Side-chain edits in a nanobody against a Bacteroidota cytoplasmic protein

A glutamate, carrying its charge beside a patch of leucine and isoleucine side chains, marks a largely helical site on the target, a cytoplasmic protein from Bacteroidota.

Target sequence, possibly one domain of the protein: MEELHPEILKEICQVEMPFGKYKGTILADLPISYLEWFHRQGMPKGKLGMQLSTIYEIKLNGLMDLLAPIRGKVREEKMKRKVYRF

Starting nanobody (VHH) binder: EVQLQESGGGLVQAGGSLRLSCAASGSLTGVLFLGWYRQAPGKQREVVAVIYGDGSLRYVDSVKGRFTISRDNAKNTVYLQMNSLKPEDTAVYYCNVLRNLGRPSTEWGKGTLVTVSS

Modelled complex:
């Protein structure tokens, strides 16, 4: 399988947690303690598990500042989408 | 897993140049980002320059125009060309890679000291 996730860094900056205590929270904003709980219990299967594992690895290694440009672009895209036409 | 080894650090006068190398022990596939961090004594580690998996580049503002990150495809090596060095660039420089080959993994080099005297 050659399906790499080249977009996974963008995904963790815009996808929301679909369930649980932090439902609706952008994955990159999840507290490391919550991610640690998943690490201990086993990550969810599939795409969400890969996304959570990736953000966990980033936070554990102190690499959150690498996401800053991506998070900025995501914020800009959301601001443009919220421009209202009254 | 891949091991990273930095070289090229040392003592240099302000205004001088150094070239750091980071050699990987194996193939660098599945890269999400690859680049350089630095840590001055008593400070938090900060990003310096990064190559993302899509080929885009990022530099911290304080080094733009002075530092250039590059990669040698044949040698599994990433470089940091540091020009117009300033005393505030003094730090231990670390090479780092995040990969995803089905699961994420992070590798850090041991670091190489750069000291810039005024």
């Amino acid at each position: 399988m050659e399906e790499l996730h080249p977009e996974i860094l963008k995904e963790i900056c815009q996808v929301e947690m679909p369930f649980g205590k932090y439902k609706g929270t952008i994955l990159a904003d999840l507290p490391i303690s919550y991610l640690e709980w998943f690490h201990r219990q086993g990550m969810p299967k599939g795409k969400l598990g890969m996304q959570l594992s990736t953000i966990y690895e980033i936070k554990l290694n102190g690499l959150m500042d690498l996401l800053a440009p991506i998070r900025g672009k995501v914020r800009e895209e959301k601001m443009k989408r919220k421009v209202y036409r009254f | 897993e891949v091991q990273l080894q930095e070289s090229g650090g040392g003592l240099v006068q302000a205004g001088g140049s150094l070239r750091l190398s980071c050699a990987a022990s194996g193939s660098l596939t599945g890269v999400l980002f690859l680049g350089w961090y630095r840590q001055a004594p008593g400070k938090q580690r900060e990003v310096v320059a990064v190559i993302y998996g899509d080929g885009s580049l990022r530099y911290v503002d304080s080094v733009k125009g002075r530092f250039t990150i590059s990669r040698d495809n044949a040698k599994n090596t990433v470089y940091l060309q540091m020009n117009s060095l300033k005393p505030e660039d003094t730090a231990v420089y670390y090479c780092n890679v995040l990969r995803n080959l089905g699961r994420p993994s992070t590798e850090w080099g041991k670091g190489t000291l750069v000291t810039v005297s005024s």

All structures and effects on binding are computed, not measured, with each outcome reflecting how a predicted interface scores. Each trial edits the template, the best design so far. Numbering is sequential along each chain and follows no antibody scheme.

Trial 1 makes N96R in the binder's CDR3, where the asparagine grazes target L63. The edit is predicted to be deleterious. The complex cannot be modelled with confidence, but a long, charged side chain may be a poor neighbour for that leucine.

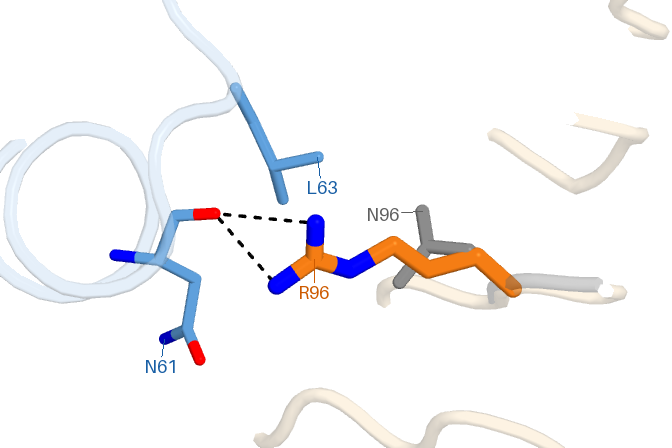
N96R is shown with target N61 and L63, with the old side chain gray, the new one orange and target residues blue. The close-ups each come from a single predicted structure, whose polar contacts are dashed; a bond that most other predictions lack is treated as absent in the text.

Trial 2 tests P104L, replacing a CDR3 proline that rests on target S53, T54 and E57. The variant is far inferior by the score. No reliable pose emerges; proline's compact ring may fit this helical surface while holding the loop in shape.

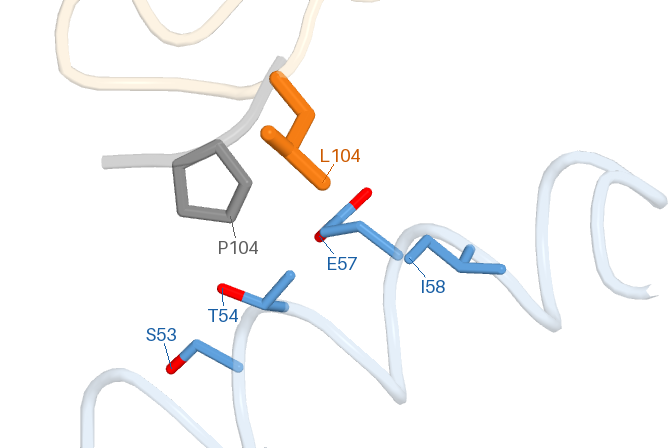
P104L is shown with target S53, T54, E57 and I58.

In trial 3, F33L changes a CDR1 phenylalanine lying against target L9, L63 and L66. The edit is predicted to be neutral and is not kept. Leucine reaches L9 and L66 but not L63, while binder Y52 gains packing against L66, which may offset the loss.

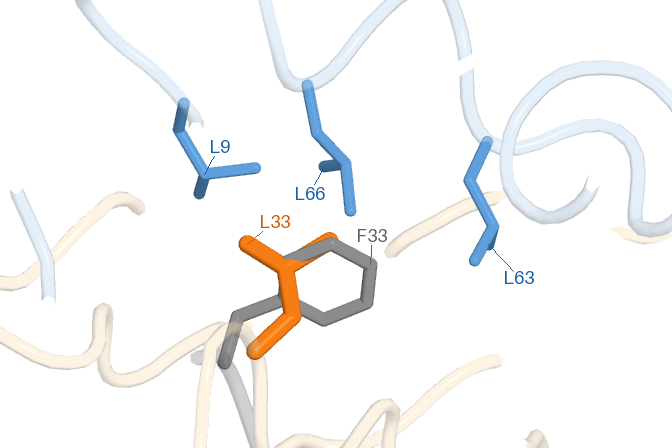
F33L is shown with target L9, L63 and L66.

Trial 4 introduces Y52R in CDR2, where the tyrosine hydrogen-bonds to the backbone of target L66. By the score, the result is inferior. The arginine's placement is uncertain, though a flexible cation plausibly suits these nonpolar surroundings less well than an aromatic ring.

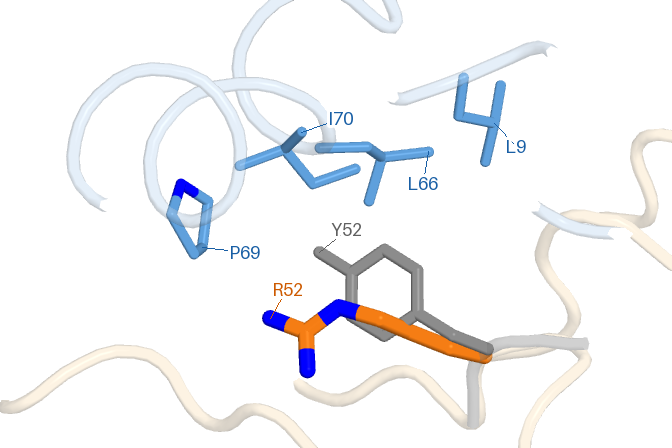
Y52R is shown with target L9, L66, P69 and I70.

Trial 5 combines L32I+R58N. In CDR1, L32 touches target I8 and L9; in CDR2, R58 hydrogen-bonds to the backbone of target D65 and leans on P69. The pair is predicted to be neutral, and the template stands. Both new residues preserve the packing, the hydrogen bond disappears, and binder N100 gains contact with target M50. Isoleucine apparently offers much the same surface as leucine.

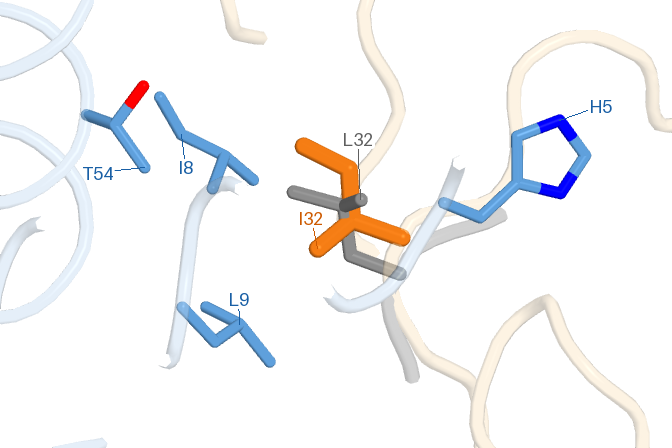
L32I is shown with target H5, I8, L9 and T54.

Trial 6 places L98R in CDR3, where the leucine sits against target I58. The edit is predicted to be strongly deleterious. No dependable structure is available, but the likely cost is replacing a hydrophobic contact with a charge that is hard to bury.

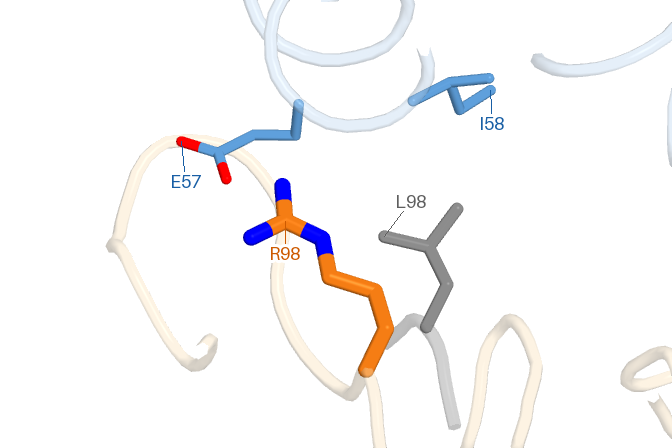
L98R is shown with target E57 and I58.

Trial 7, G30D+L98Q, changes the same leucine along with a CDR1 glycine that has no consistent target contact. This variant is inferior by the score. Its pose is unresolved. A polar amide beside target I58 could be responsible, although the two edits cannot be separated.

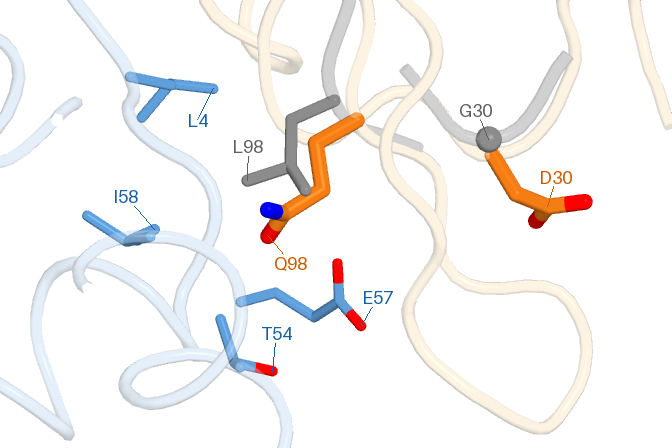
G30D+L98Q is shown with target L4, T54, E57 and I58.

Trial 8 makes S105T at a CDR3 serine that only brushes target E57. The edit is predicted to be beneficial and enters the template. Threonine touches E57 just as lightly, while binder T29 gains contact with target E2. The local contacts do not explain the gain; the branched side chain may steady the loop.

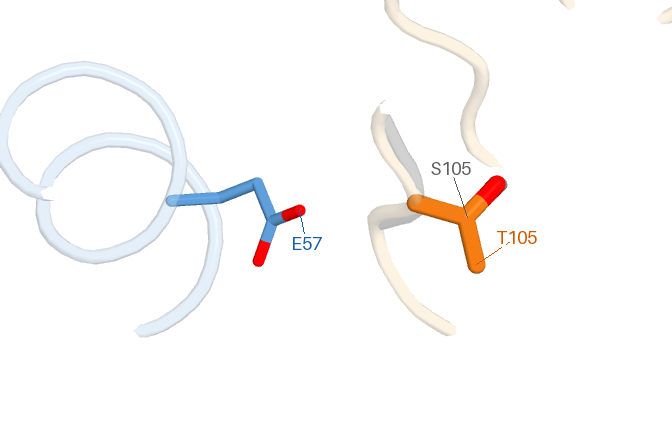
S105T is shown with target E57.

Trial 9, T105S+T106V, restores that serine and replaces binder T106, which packs against and hydrogen-bonds to target E57 and N61. The variant is level with the template by the score and is set aside. S105 has no steady contact, and V106 lies against target N61 and L63 without the hydrogen bonds. Binder T29 loses target E2, and binder L98 loses a contact with E57. Nonpolar packing by valine may compensate.

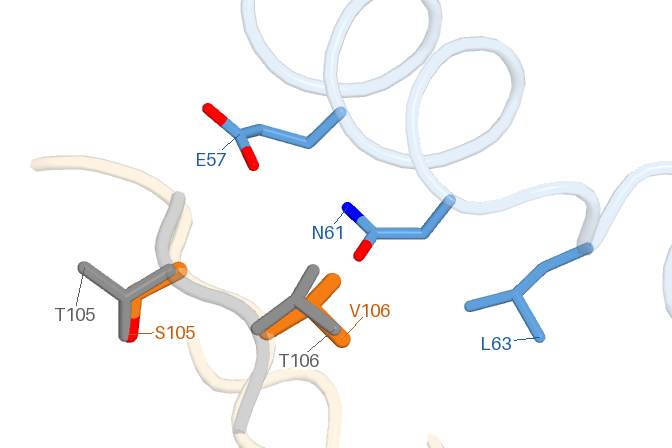
T105S+T106V is shown with target E57, N61 and L63.

Trial 10 tests N96I, at an asparagine that in the current template packs against target L63. The variant is superior by the score and becomes the template. Isoleucine meets the same partner, so the gain probably comes from presenting hydrocarbon to the leucine in place of a polar amide. That reading also fits the result for arginine here.

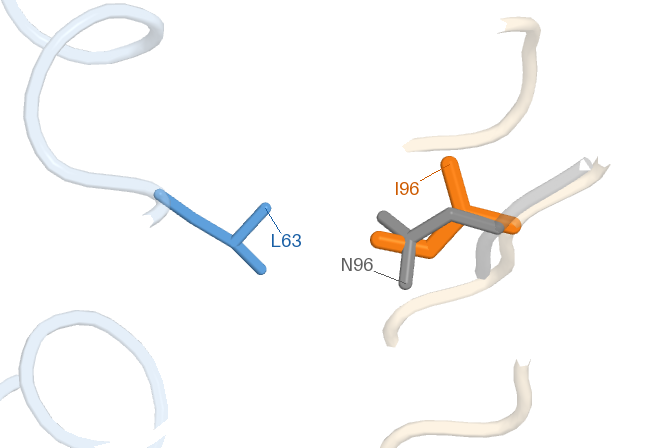
N96I is shown with target L63.

Trial 11 introduces N100I+L101I in CDR3. N100 skims target I8, M50 and T54, whereas L101 has no stable partner. Together the edits are predicted to be beneficial, and both are carried forward. I100 settles against target H5, I8 and M50, binder P104 also reaches M50, and I101 remains without steady contact. Fuller cover of this largely nonpolar patch is a likely reason, though neither edit is tested alone.

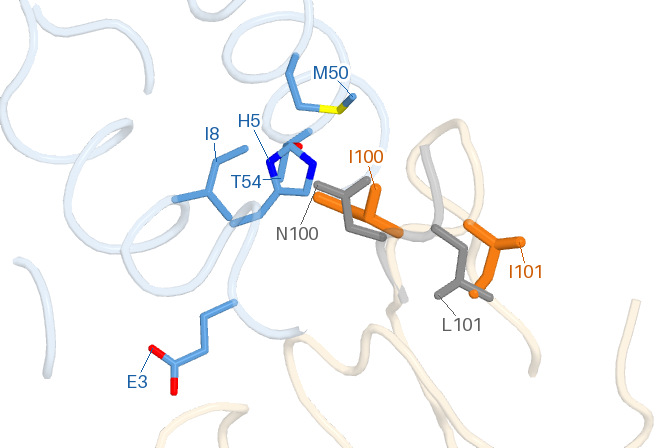
N100I+L101I is shown with target E3, H5, I8, M50 and T54.

In trial 12, R58S shortens the binder arginine that contacts target P69 and the D65 backbone. The predicted effect is neutral, leaving the template unchanged. Serine hardly reaches P69, but the backbone of binder V47 gains a hydrogen bond to D65, perhaps replacing the arginine's. Binder V50 and L98 lose contact with target L66 and E57, respectively.

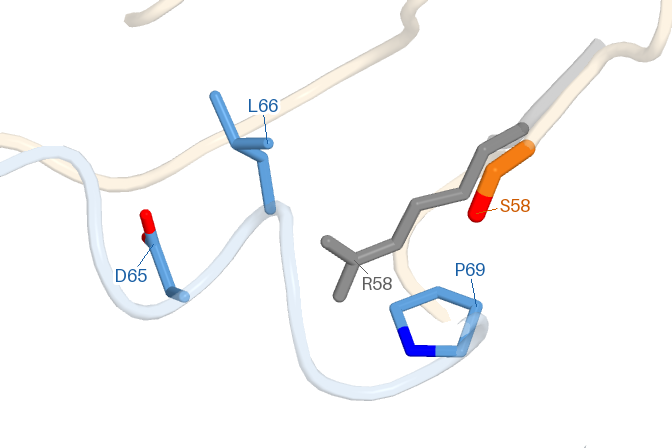
R58S is shown with target D65, L66 and P69.

Trial 13, L32F+R103T, enlarges the leucine on target I8 and L9 and replaces a CDR3 arginine with no steady contact. The combination is predicted to be deleterious. F32 adds target H5 and P6 to its partners, and T103 makes no lasting contact. Binder F33 gains target L9 and I58, and binder Y52 shifts its packing from L9 to L66, while binder L98 loses I58 and I100 loses H5. The larger ring may crowd CDR3, but R103T could also contribute.

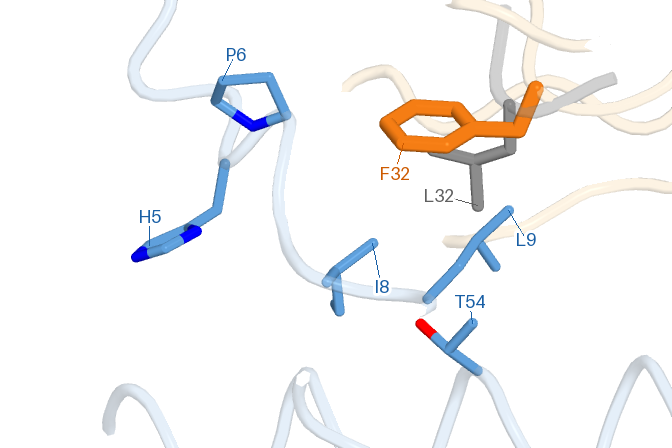
L32F is shown with target H5, P6, I8, L9 and T54.

Trial 14 makes R58Y, again at the arginine beside target D65 and P69. The score is essentially unchanged, and the edit is not adopted. Tyrosine rests on P69 without the hydrogen bond, and the surrounding contacts shift as they do with serine. Tolerance of such different residues suggests that this side chain contributes little.

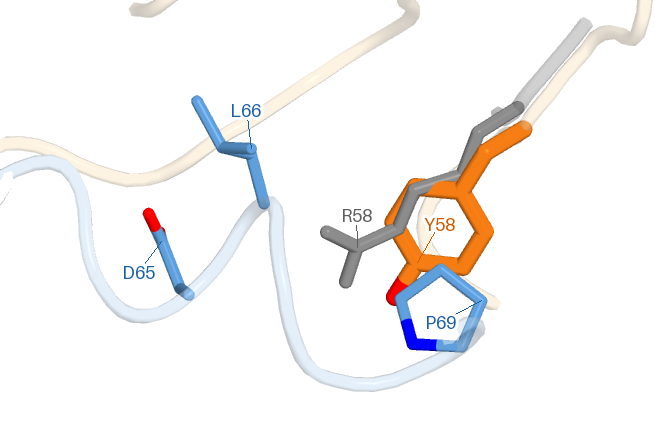
R58Y is shown with target D65, L66 and P69.

Trial 15 tests P104R, at the proline that now contacts target M50, S53, T54 and E57. The edit is predicted to be highly deleterious. Arginine retains only S53, and binder I100 loses target H5, I8 and M50, although binder D54 picks up target P6. Together with the leucine result, this suggests that proline both fits the helix and positions the neighbouring loop.

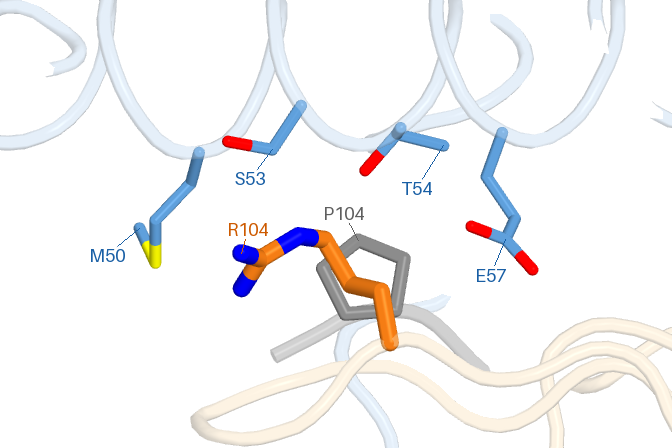
P104R is shown with target M50, S53, T54 and E57.

Trial 16 applies L98K to the leucine lying against target E57 and I58. By the score, the variant is greatly inferior. Lysine forms a salt bridge with E57 and still touches I58, and binder F33, Y52 and D54 gain target L9, P69 and P6, respectively. However, binder I100 loses target H5, and binder T106 loses its hydrogen bond to target N61. The ion pair probably fails to repay the cost of placing charge at a hydrophobic position.

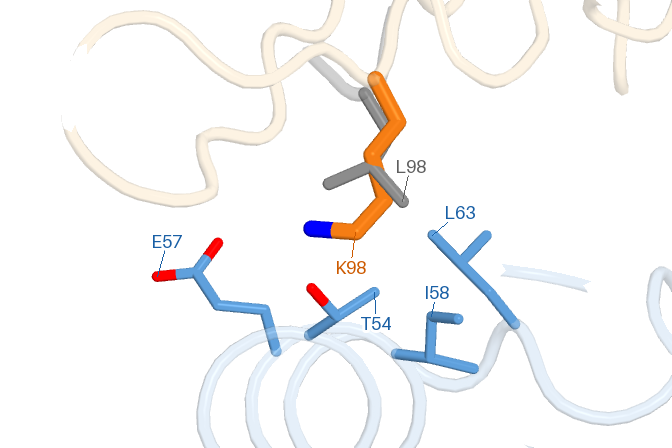
L98K is shown with target T54, E57, I58 and L63.

The best design carries N96I+N100I+L101I+S105T, all in CDR3. It is far superior to the start by the score, and its interface is predicted with confidence.

Final sequence: EVQLQESGGGLVQAGGSLRLSCAASGSLTGVLFLGWYRQAPGKQREVVAVIYGDGSLRYVDSVKGRFTISRDNAKNTVYLQMNSLKPEDTAVYYCIVLRIIGRPTTEWGKGTLVTVSS

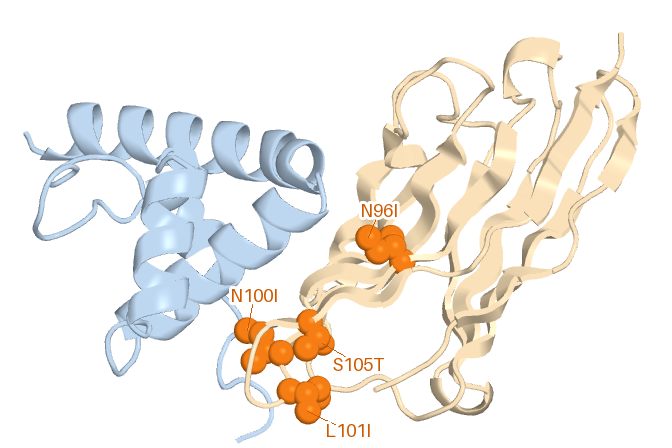
The final complex is shown with the target pale blue, the binder pale orange and side chains that differ from the start as orange spheres.

For this target, the predictions favor a CDR3 with an aliphatic face: isoleucine at binder position 96 against target L63, leucine at 98 against E57 and I58, and proline at 104 against M50, S53, T54 and E57. They also favor threonine at 105 and, as a pair, isoleucines at 100 and 101, the former covering target H5, I8 and M50. Binder T106 hydrogen-bonds to target E57 and N61, though valine is tolerated alongside T105S.

Outside CDR3, the predictions favor a medium aliphatic residue at binder position 32, phenylalanine or leucine at 33, and tyrosine over arginine at 52, while 58 is permissive. Binder Y37, V47, V50 and W108 cover the target from N61 to L66 in the model but are untested. The edits to avoid are positive charge at binder positions 52, 96 or 98, even with target E57 in reach of the last, replacement of P104, and possibly a bulky ring at 32.